Engineer: The target is the guanylate cyclase domain of Escherichia coli cytidylate cyclase: VTMFMDIIGSTKLGLSYSPSDVFLFKNNIITGAIETINAFDGHVHRIMGDAVMAFFRSRQNEQHDTLENSVIDAINCAAYFIEVMNEIVKPQIKEVADENIGIRIGIDLG

The starting minibinder has 79 residues: HHLNLKGVRIKPFEAPIGDPGAAKQFFEHAVASLRENIANHKLSDDERAFFERYVSIVQGMIDNYPERRAILFKRAAAR

How does it sit?

Analyst: All structures and outcomes here are predictions, untested by experiment. The binder's opening loop and strand pair with the target's backbone from Ile101 to Leu109. Its three helices cover the target helix bearing Ile75, Ala79 and Ile82. This design is our first reference, the one to beat.

Engineer: Should I expect F26G+Y65H to leave binding intact, or change it?

Analyst: Expect a large change for the worse. Binder Phe26 covered target Ile75, Ala78, Ala79 and Ile82, while binder Tyr65 hydrogen-bonded to target Glu83. The variant cannot be placed reliably. Glycine probably leaves a cavity and loosens the first helix, though either swap may contribute.

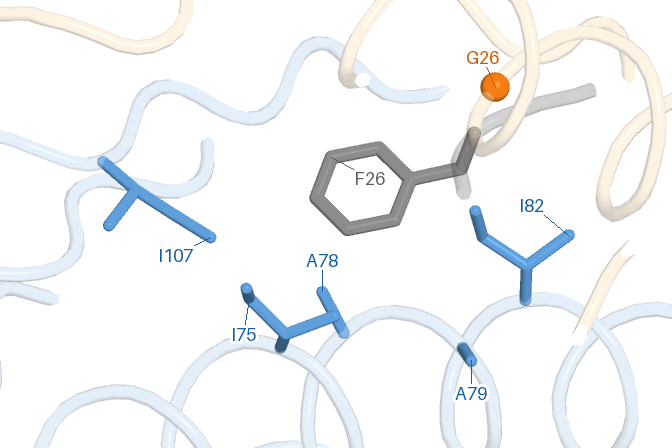
F26G beside target Ile75, Ala79 and Ile82, with the old side chain gray, the new orange and the target blue. Here and below, any dashes link polar atoms that lie close in one sampled model; the discussion ignores those that don't recur across predictions.

Engineer: Summarise the binding consequence of I10T+G18A.

Analyst: Greatly reduced predicted binding, with no dependable pose. Binder Ile10 lay against target Ile75 and Ile107, and binder Gly18's backbone bonded to target Asn86. Threonine may be too polar for that patch, or alanine may strain the loop.

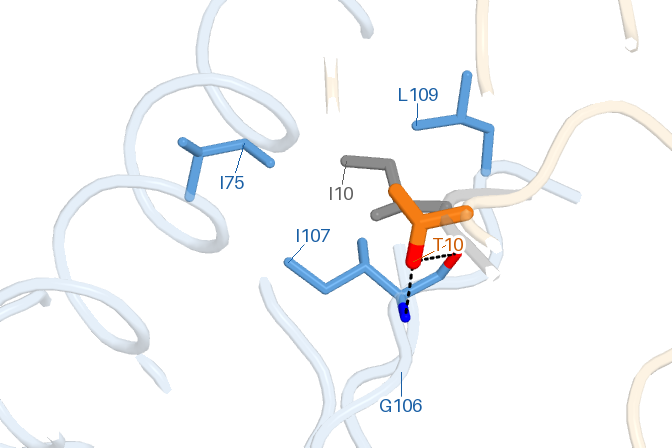
I10T near target Ile75, Ile107 and Leu109.

Engineer: Is K11I+F13V+I17T+L72Q worse at binding than the reference?

Analyst: Yes, far worse in the prediction, and its placement is uncertain. Binder Phe13 met target Ile82, binder Ile17 met target Met85 and Val89, and binder Leu72 met target Phe40 and Tyr80. Smaller or more polar replacements plausibly weaken all these hydrophobic patches together.

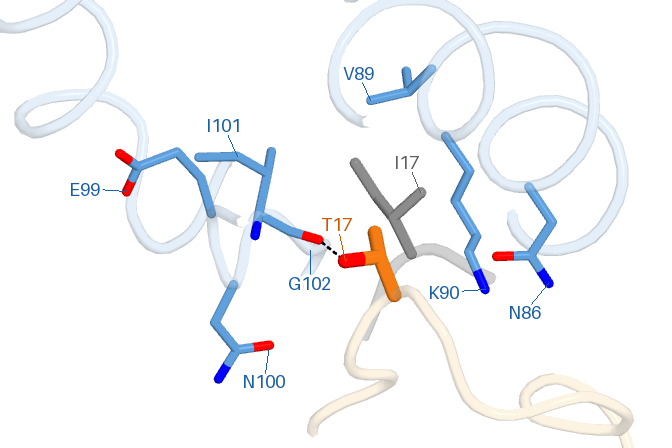
I17T near target Asn86, Val89 and Ile101.

Engineer: R9L+E14A would impair recognition of the target. True?

Analyst: Not true; predicted recognition stays steady. Binder Leu9 gains packing against target Val71 and Ile107 through Leu109, while binder Ala14 gives up the salt bridge to target Arg104. These may cancel out. Neither swap is kept.

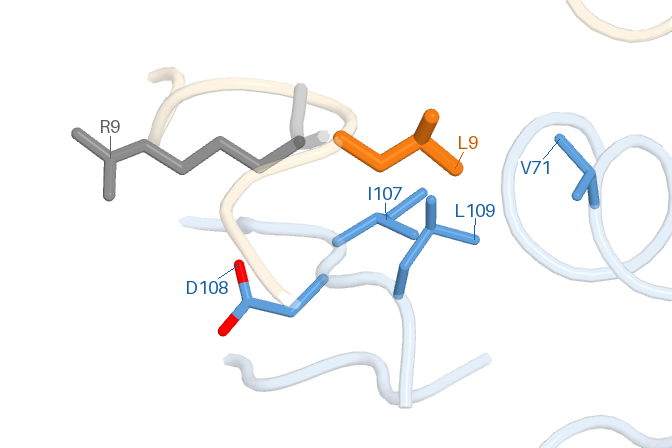
R9L beside target Val71, Ile107 and Leu109.

Engineer: Would H1L+I10Q+F26R+R53K leave binding intact?

Analyst: No, predicted binding is far worse, and no trustworthy arrangement emerges. Binder His1 and Arg53 had no stable contacts, so suspicion falls on the glutamine and charged arginine introduced near target Ile75. Burying such groups without polar partners is costly.

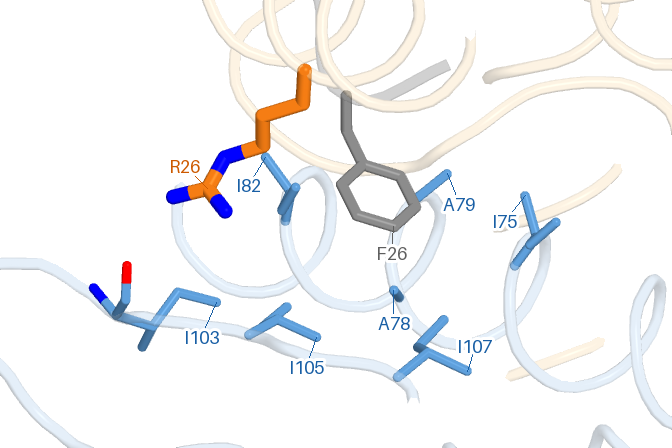
F26R laid onto the earlier design's pose, near target Ile75, Ala79 and Ile82.

Engineer: What does F13V+D19E mean for binding?

Analyst: Reduced binding is predicted. Binder Val13 keeps the backbone bond to target Ile105 but no longer reaches Ile82. Binder Glu19 loses the backbone bond that aspartate made to target Asn86. Either loss could matter.

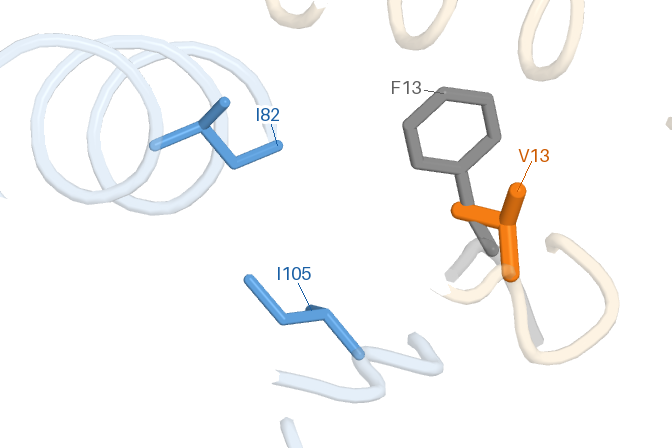
F13V beside target Ile82 and Ile105.

Engineer: Is I17F+R69Q worse than the reference?

Analyst: Yes, it is predicted to be worse. Binder Phe17 reaches further, adding target Phe25, Ile29 and Ile103. However, binder Gln69 offers only a hydrogen bond to target Glu83, where arginine formed salt bridges with Glu83 and Glu87. Lost charge pairing may outweigh the extra packing.

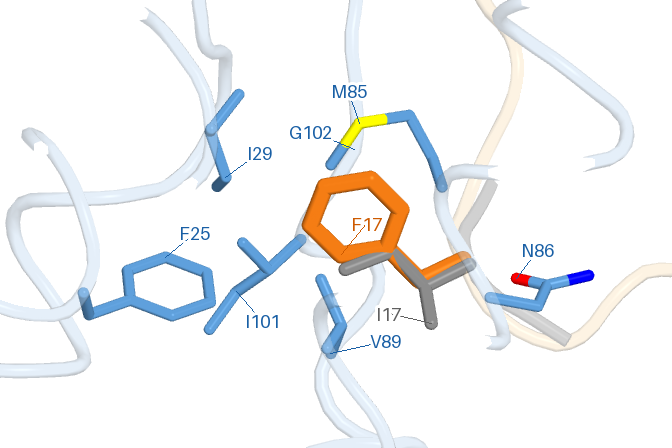
I17F among target Phe25, Ile29, Met85 and Val89.

Engineer: F51L+R68Y would impair recognition. True?

Analyst: Not true; predicted recognition improves, and this becomes the reference. Binder Arg68 only grazed the target, whereas Tyr68 rests against target Asn76 and hydrogen-bonds to it. Binder position 51 stays marginal. The tyrosine's ring and hydroxyl look the likelier cause, though the trial does not separate the swaps.

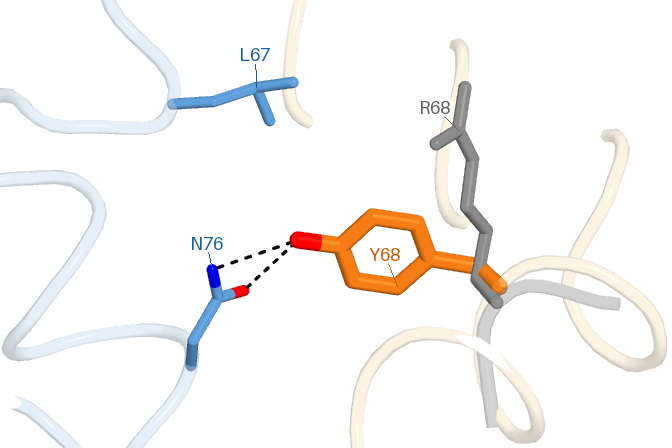
R68Y with target Leu67 and Asn76.

Engineer: Should I expect A15F+F73L to change binding?

Analyst: Yes, expect it to worsen. Binder Phe15 adds contact with target Met85 and Ile105, but binder Leu73 retains only target Tyr80, losing Glu83 and Val84. The new ring might crowd the strand pairing, or the third helix might miss its old one.

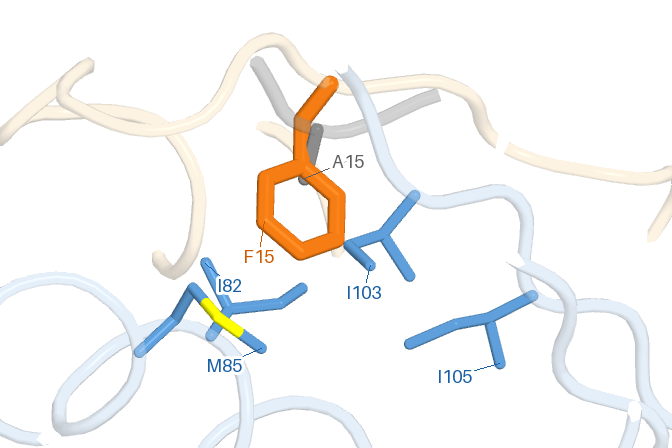
A15F among target Ile82, Met85, Ile103 and Ile105.

Engineer: Summarise the consequence of K24R+F27L+H41L+F50Y.

Analyst: Enhanced predicted binding, so all four swaps enter the reference. Binder Tyr50 now meets target Glu68, while binder Leu27 eases away from target Ile75 and Ala79. Binder Tyr68 and Leu72 gain contact with that alanine, perhaps because the helices settle differently. Binder positions 24 and 41 stay off the interface.

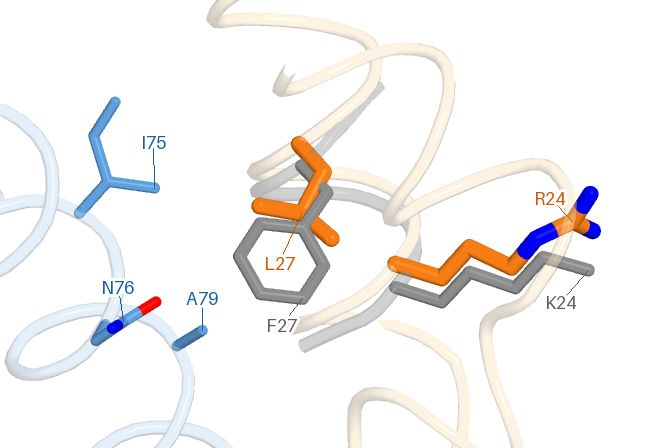
F27L and K24R, with target Ile75, Asn76 and Ala79.

Engineer: Does P16K+Y50F bind worse than this reference?

Analyst: No, they are predicted to be comparable, and the reference stands. Binder Lys16 gains a hydrogen bond to target Asn100, and binder Phe50 touches target Leu67 as well as Glu68. This suggests the hydroxyl at position 50 is dispensable.

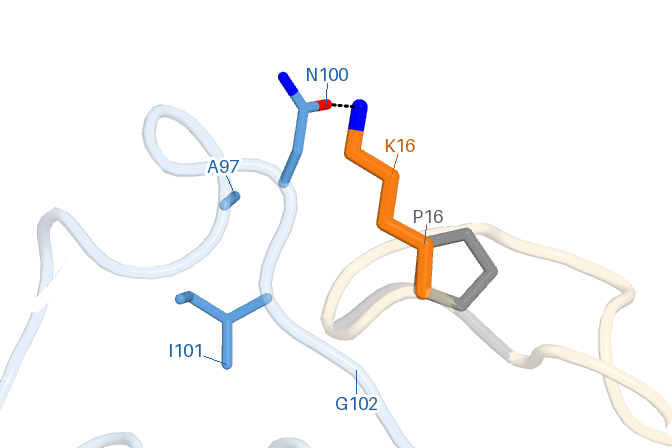
P16K near target Asn100, Ile101 and Gly102.

Engineer: A23H+R75W would impair recognition. True?

Analyst: True, according to the prediction. Binder Trp75 still meets target Phe40 but forfeits arginine's salt bridges to Asp41 and Asp73. Binder His23 loses alanine's contact with target Ile82, and binder Tyr65 loses its bond to target Glu83. Both lost charge and crowding are plausible causes.

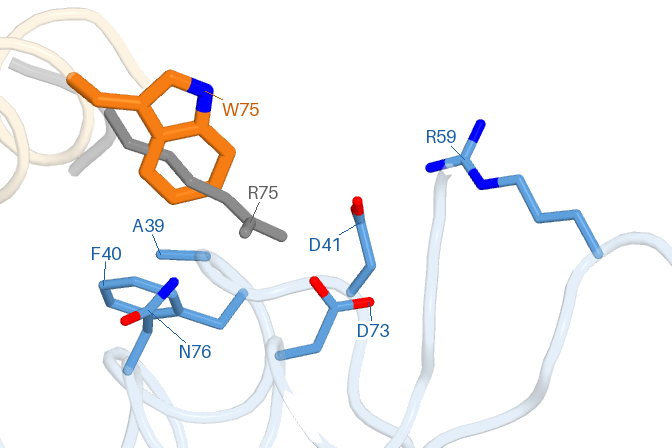
R75W beside target Phe40, Asp41 and Asp73.

Engineer: Would Y50F+Y54L leave binding intact, or change it?

Analyst: The predicted change is for the better, and both swaps join the reference. Binder Tyr54 touched target Leu67, Glu68, Val71 and Ile72; leucine keeps only Val71. Binder Phe50 adds target Leu67, and binder Leu3 settles against target His64 and Leu67. Y50F appeared earlier without a net gain, so the smaller residue at 54 may be making room for its neighbours.

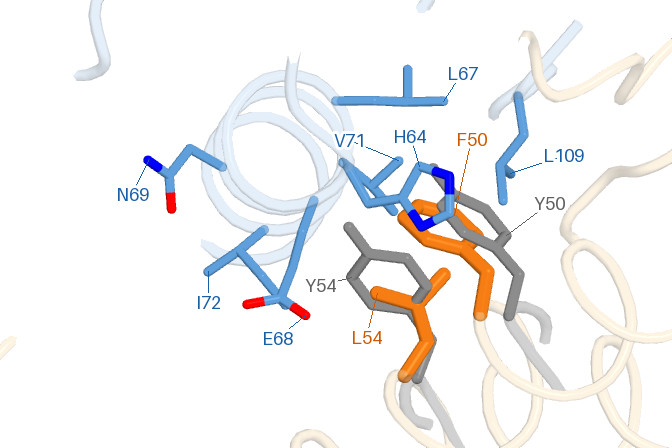
Y54L and Y50F near target Leu67, Glu68 and Val71.

Engineer: What is the binding consequence of M61W+F73V?

Analyst: Essentially unaltered predicted binding, so neither is kept. Binder Trp61 extends from target Ile72 to Ile75 and Asn76, while binder Val73 loses target Glu83 and Val84 and only skims Tyr80. One helix may recover what the other surrenders.

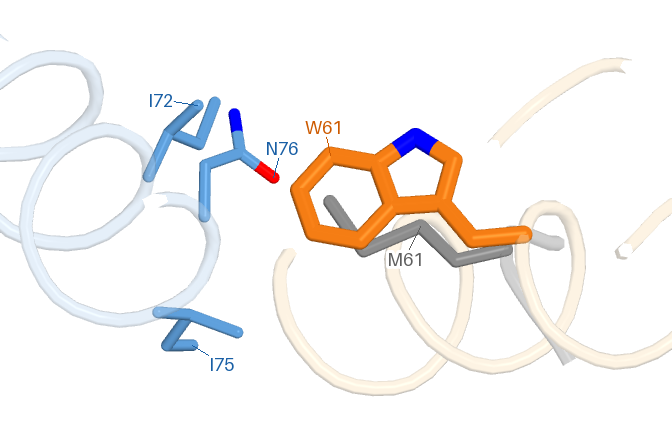
M61W beside target Ile72, Ile75 and Asn76.

Engineer: Is F13V+L51K worse than the reference?

Analyst: Yes, computed binding is worse. Binder Lys51 loses only a glancing contact with target Leu109, while binder Val13 again falls short of target Ile82. As in the F13V+D19E trial, binder Phe26 also loses target Ala79. The repetition points toward the missing ring at position 13.

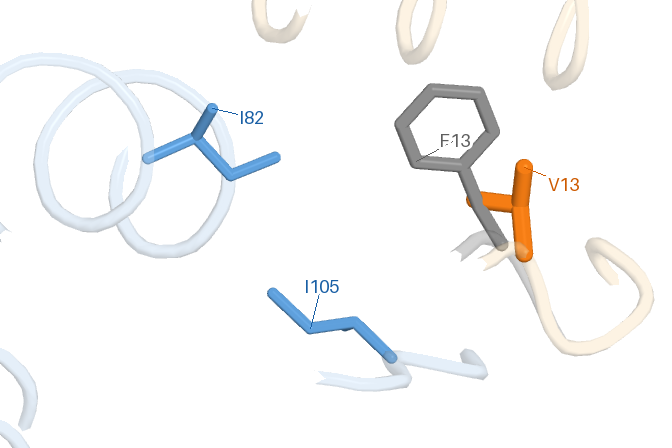
F13V with target Ile82 and Ile105.

Engineer: L3V+Y65K would impair recognition. True?

Analyst: True, modelled recognition is impaired. The shorter binder Val3 loses target His64 and scarcely reaches Leu67. Binder Lys65 fails to replace tyrosine's bond to target Glu83, despite its complementary charge. Binder Tyr68 also lets go of target Asn76 and Ala79, suggesting a wider disturbance.

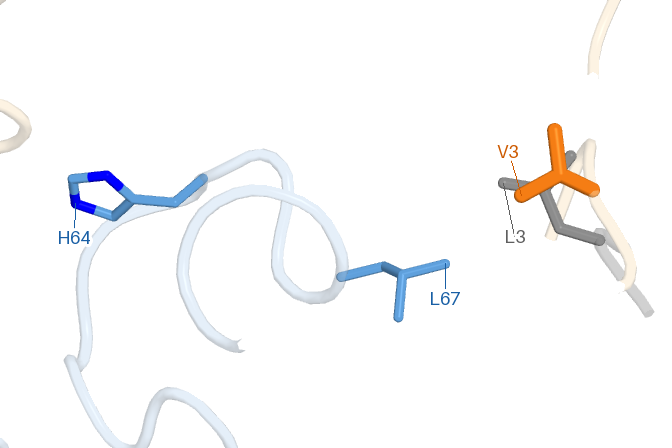
L3V beside target His64 and Leu67.

Engineer: Should I expect I10L+E28K+Q59E+A70K to change binding?

Analyst: Expect it to stay intact, leaving the reference as it is. Binder Leu10 preserves contact with target Ile75 and Ile107 and adds Leu109, so a similar hydrophobic side chain seems acceptable. The other swapped residues make no lasting target contact.

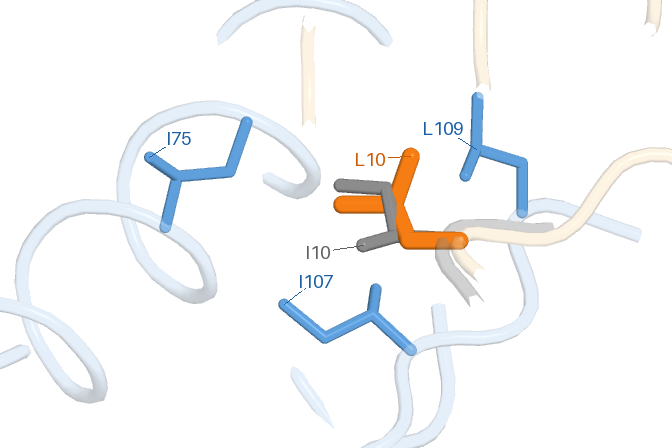
I10L among target Ile75, Ile107 and Leu109.

Engineer: Summarise the consequence of R24K+N37S+L41V+K42P.

Analyst: Predicted binding is about the same, and none is carried forward. These binder positions, in the first helix and following loop, do not engage the target before or after, which probably explains their tolerance.

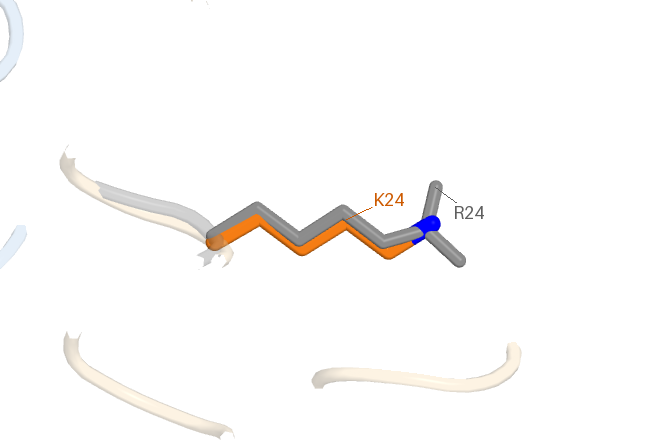
R24K, with no target residue close enough to draw.

Engineer: Is E14Y+A15I+I17V+L72Y worse than the reference?

Analyst: Yes, it is predicted to bind worse. Binder Tyr14 trades the salt bridge with target Arg104 for bonds to the target's backbone. Binder Val17 loses target Met85 and Val89, and binder Tyr72 exchanges target Asn76 for Glu83. Binder Ile15 adds target Ile105 but may displace binder Phe13, which loses target Ile82. No single swap can be blamed.

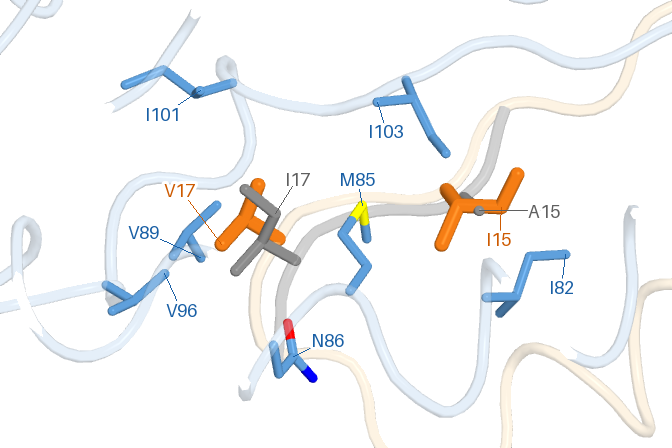
I17V and A15I near target Ile82, Met85, Val89 and Ile103.

Engineer: Which design is best overall?

Analyst: The one carrying K24R+F27L+H41L+F51L+Y54L+R68Y, with position 50 back at phenylalanine. It has a confidently modelled interface and is predicted to bind far better than the start: HHLNLKGVRIKPFEAPIGDPGAARQFLEHAVASLRENIANLKLSDDERAFLERLVSIVQGMIDNYPEYRAILFKRAAAR

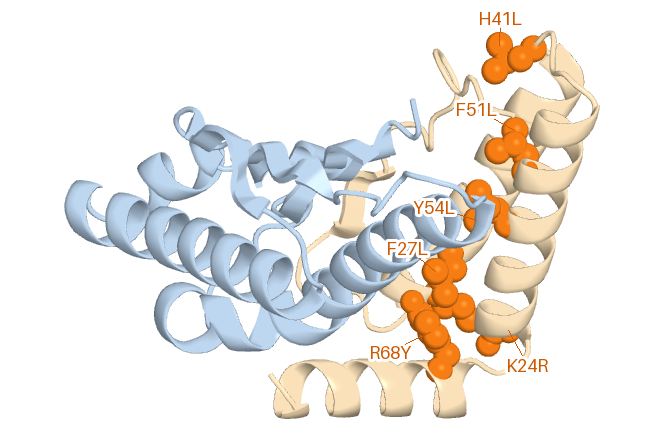
The final complex, with the target pale blue, the binder pale orange and side chains that differ from the start as orange spheres.

Engineer: What does this target want from a binder?

Analyst: The predictions favor backbone pairing along target Ile101 to Gly110, backed by hydrophobic side chains. On the binder, that means isoleucine or leucine at 10, phenylalanine at 13 and 26, and isoleucine at 17, with small alanines at 15 and 23. Binder Leu3, Phe50 and Leu54 suit the target surface from His64 to Val71.

Along the third helix, they favor binder Arg69 facing target Glu83, and binder Arg75 facing target Asp41 and Asp73. Binder Tyr65 and Tyr68 supply hydrogen bonds to target Glu83 and Asn76 respectively, while binder Leu72 covers target Phe40 and Tyr80.

Because the swaps came in groups, these preferences are inferences. They argue against putting polar groups in the hydrophobic patches, shrinking binder Phe13 or Phe26, or giving up the arginines' salt bridges. A bulkier side chain that touches more of the target does not by itself promise better predicted binding.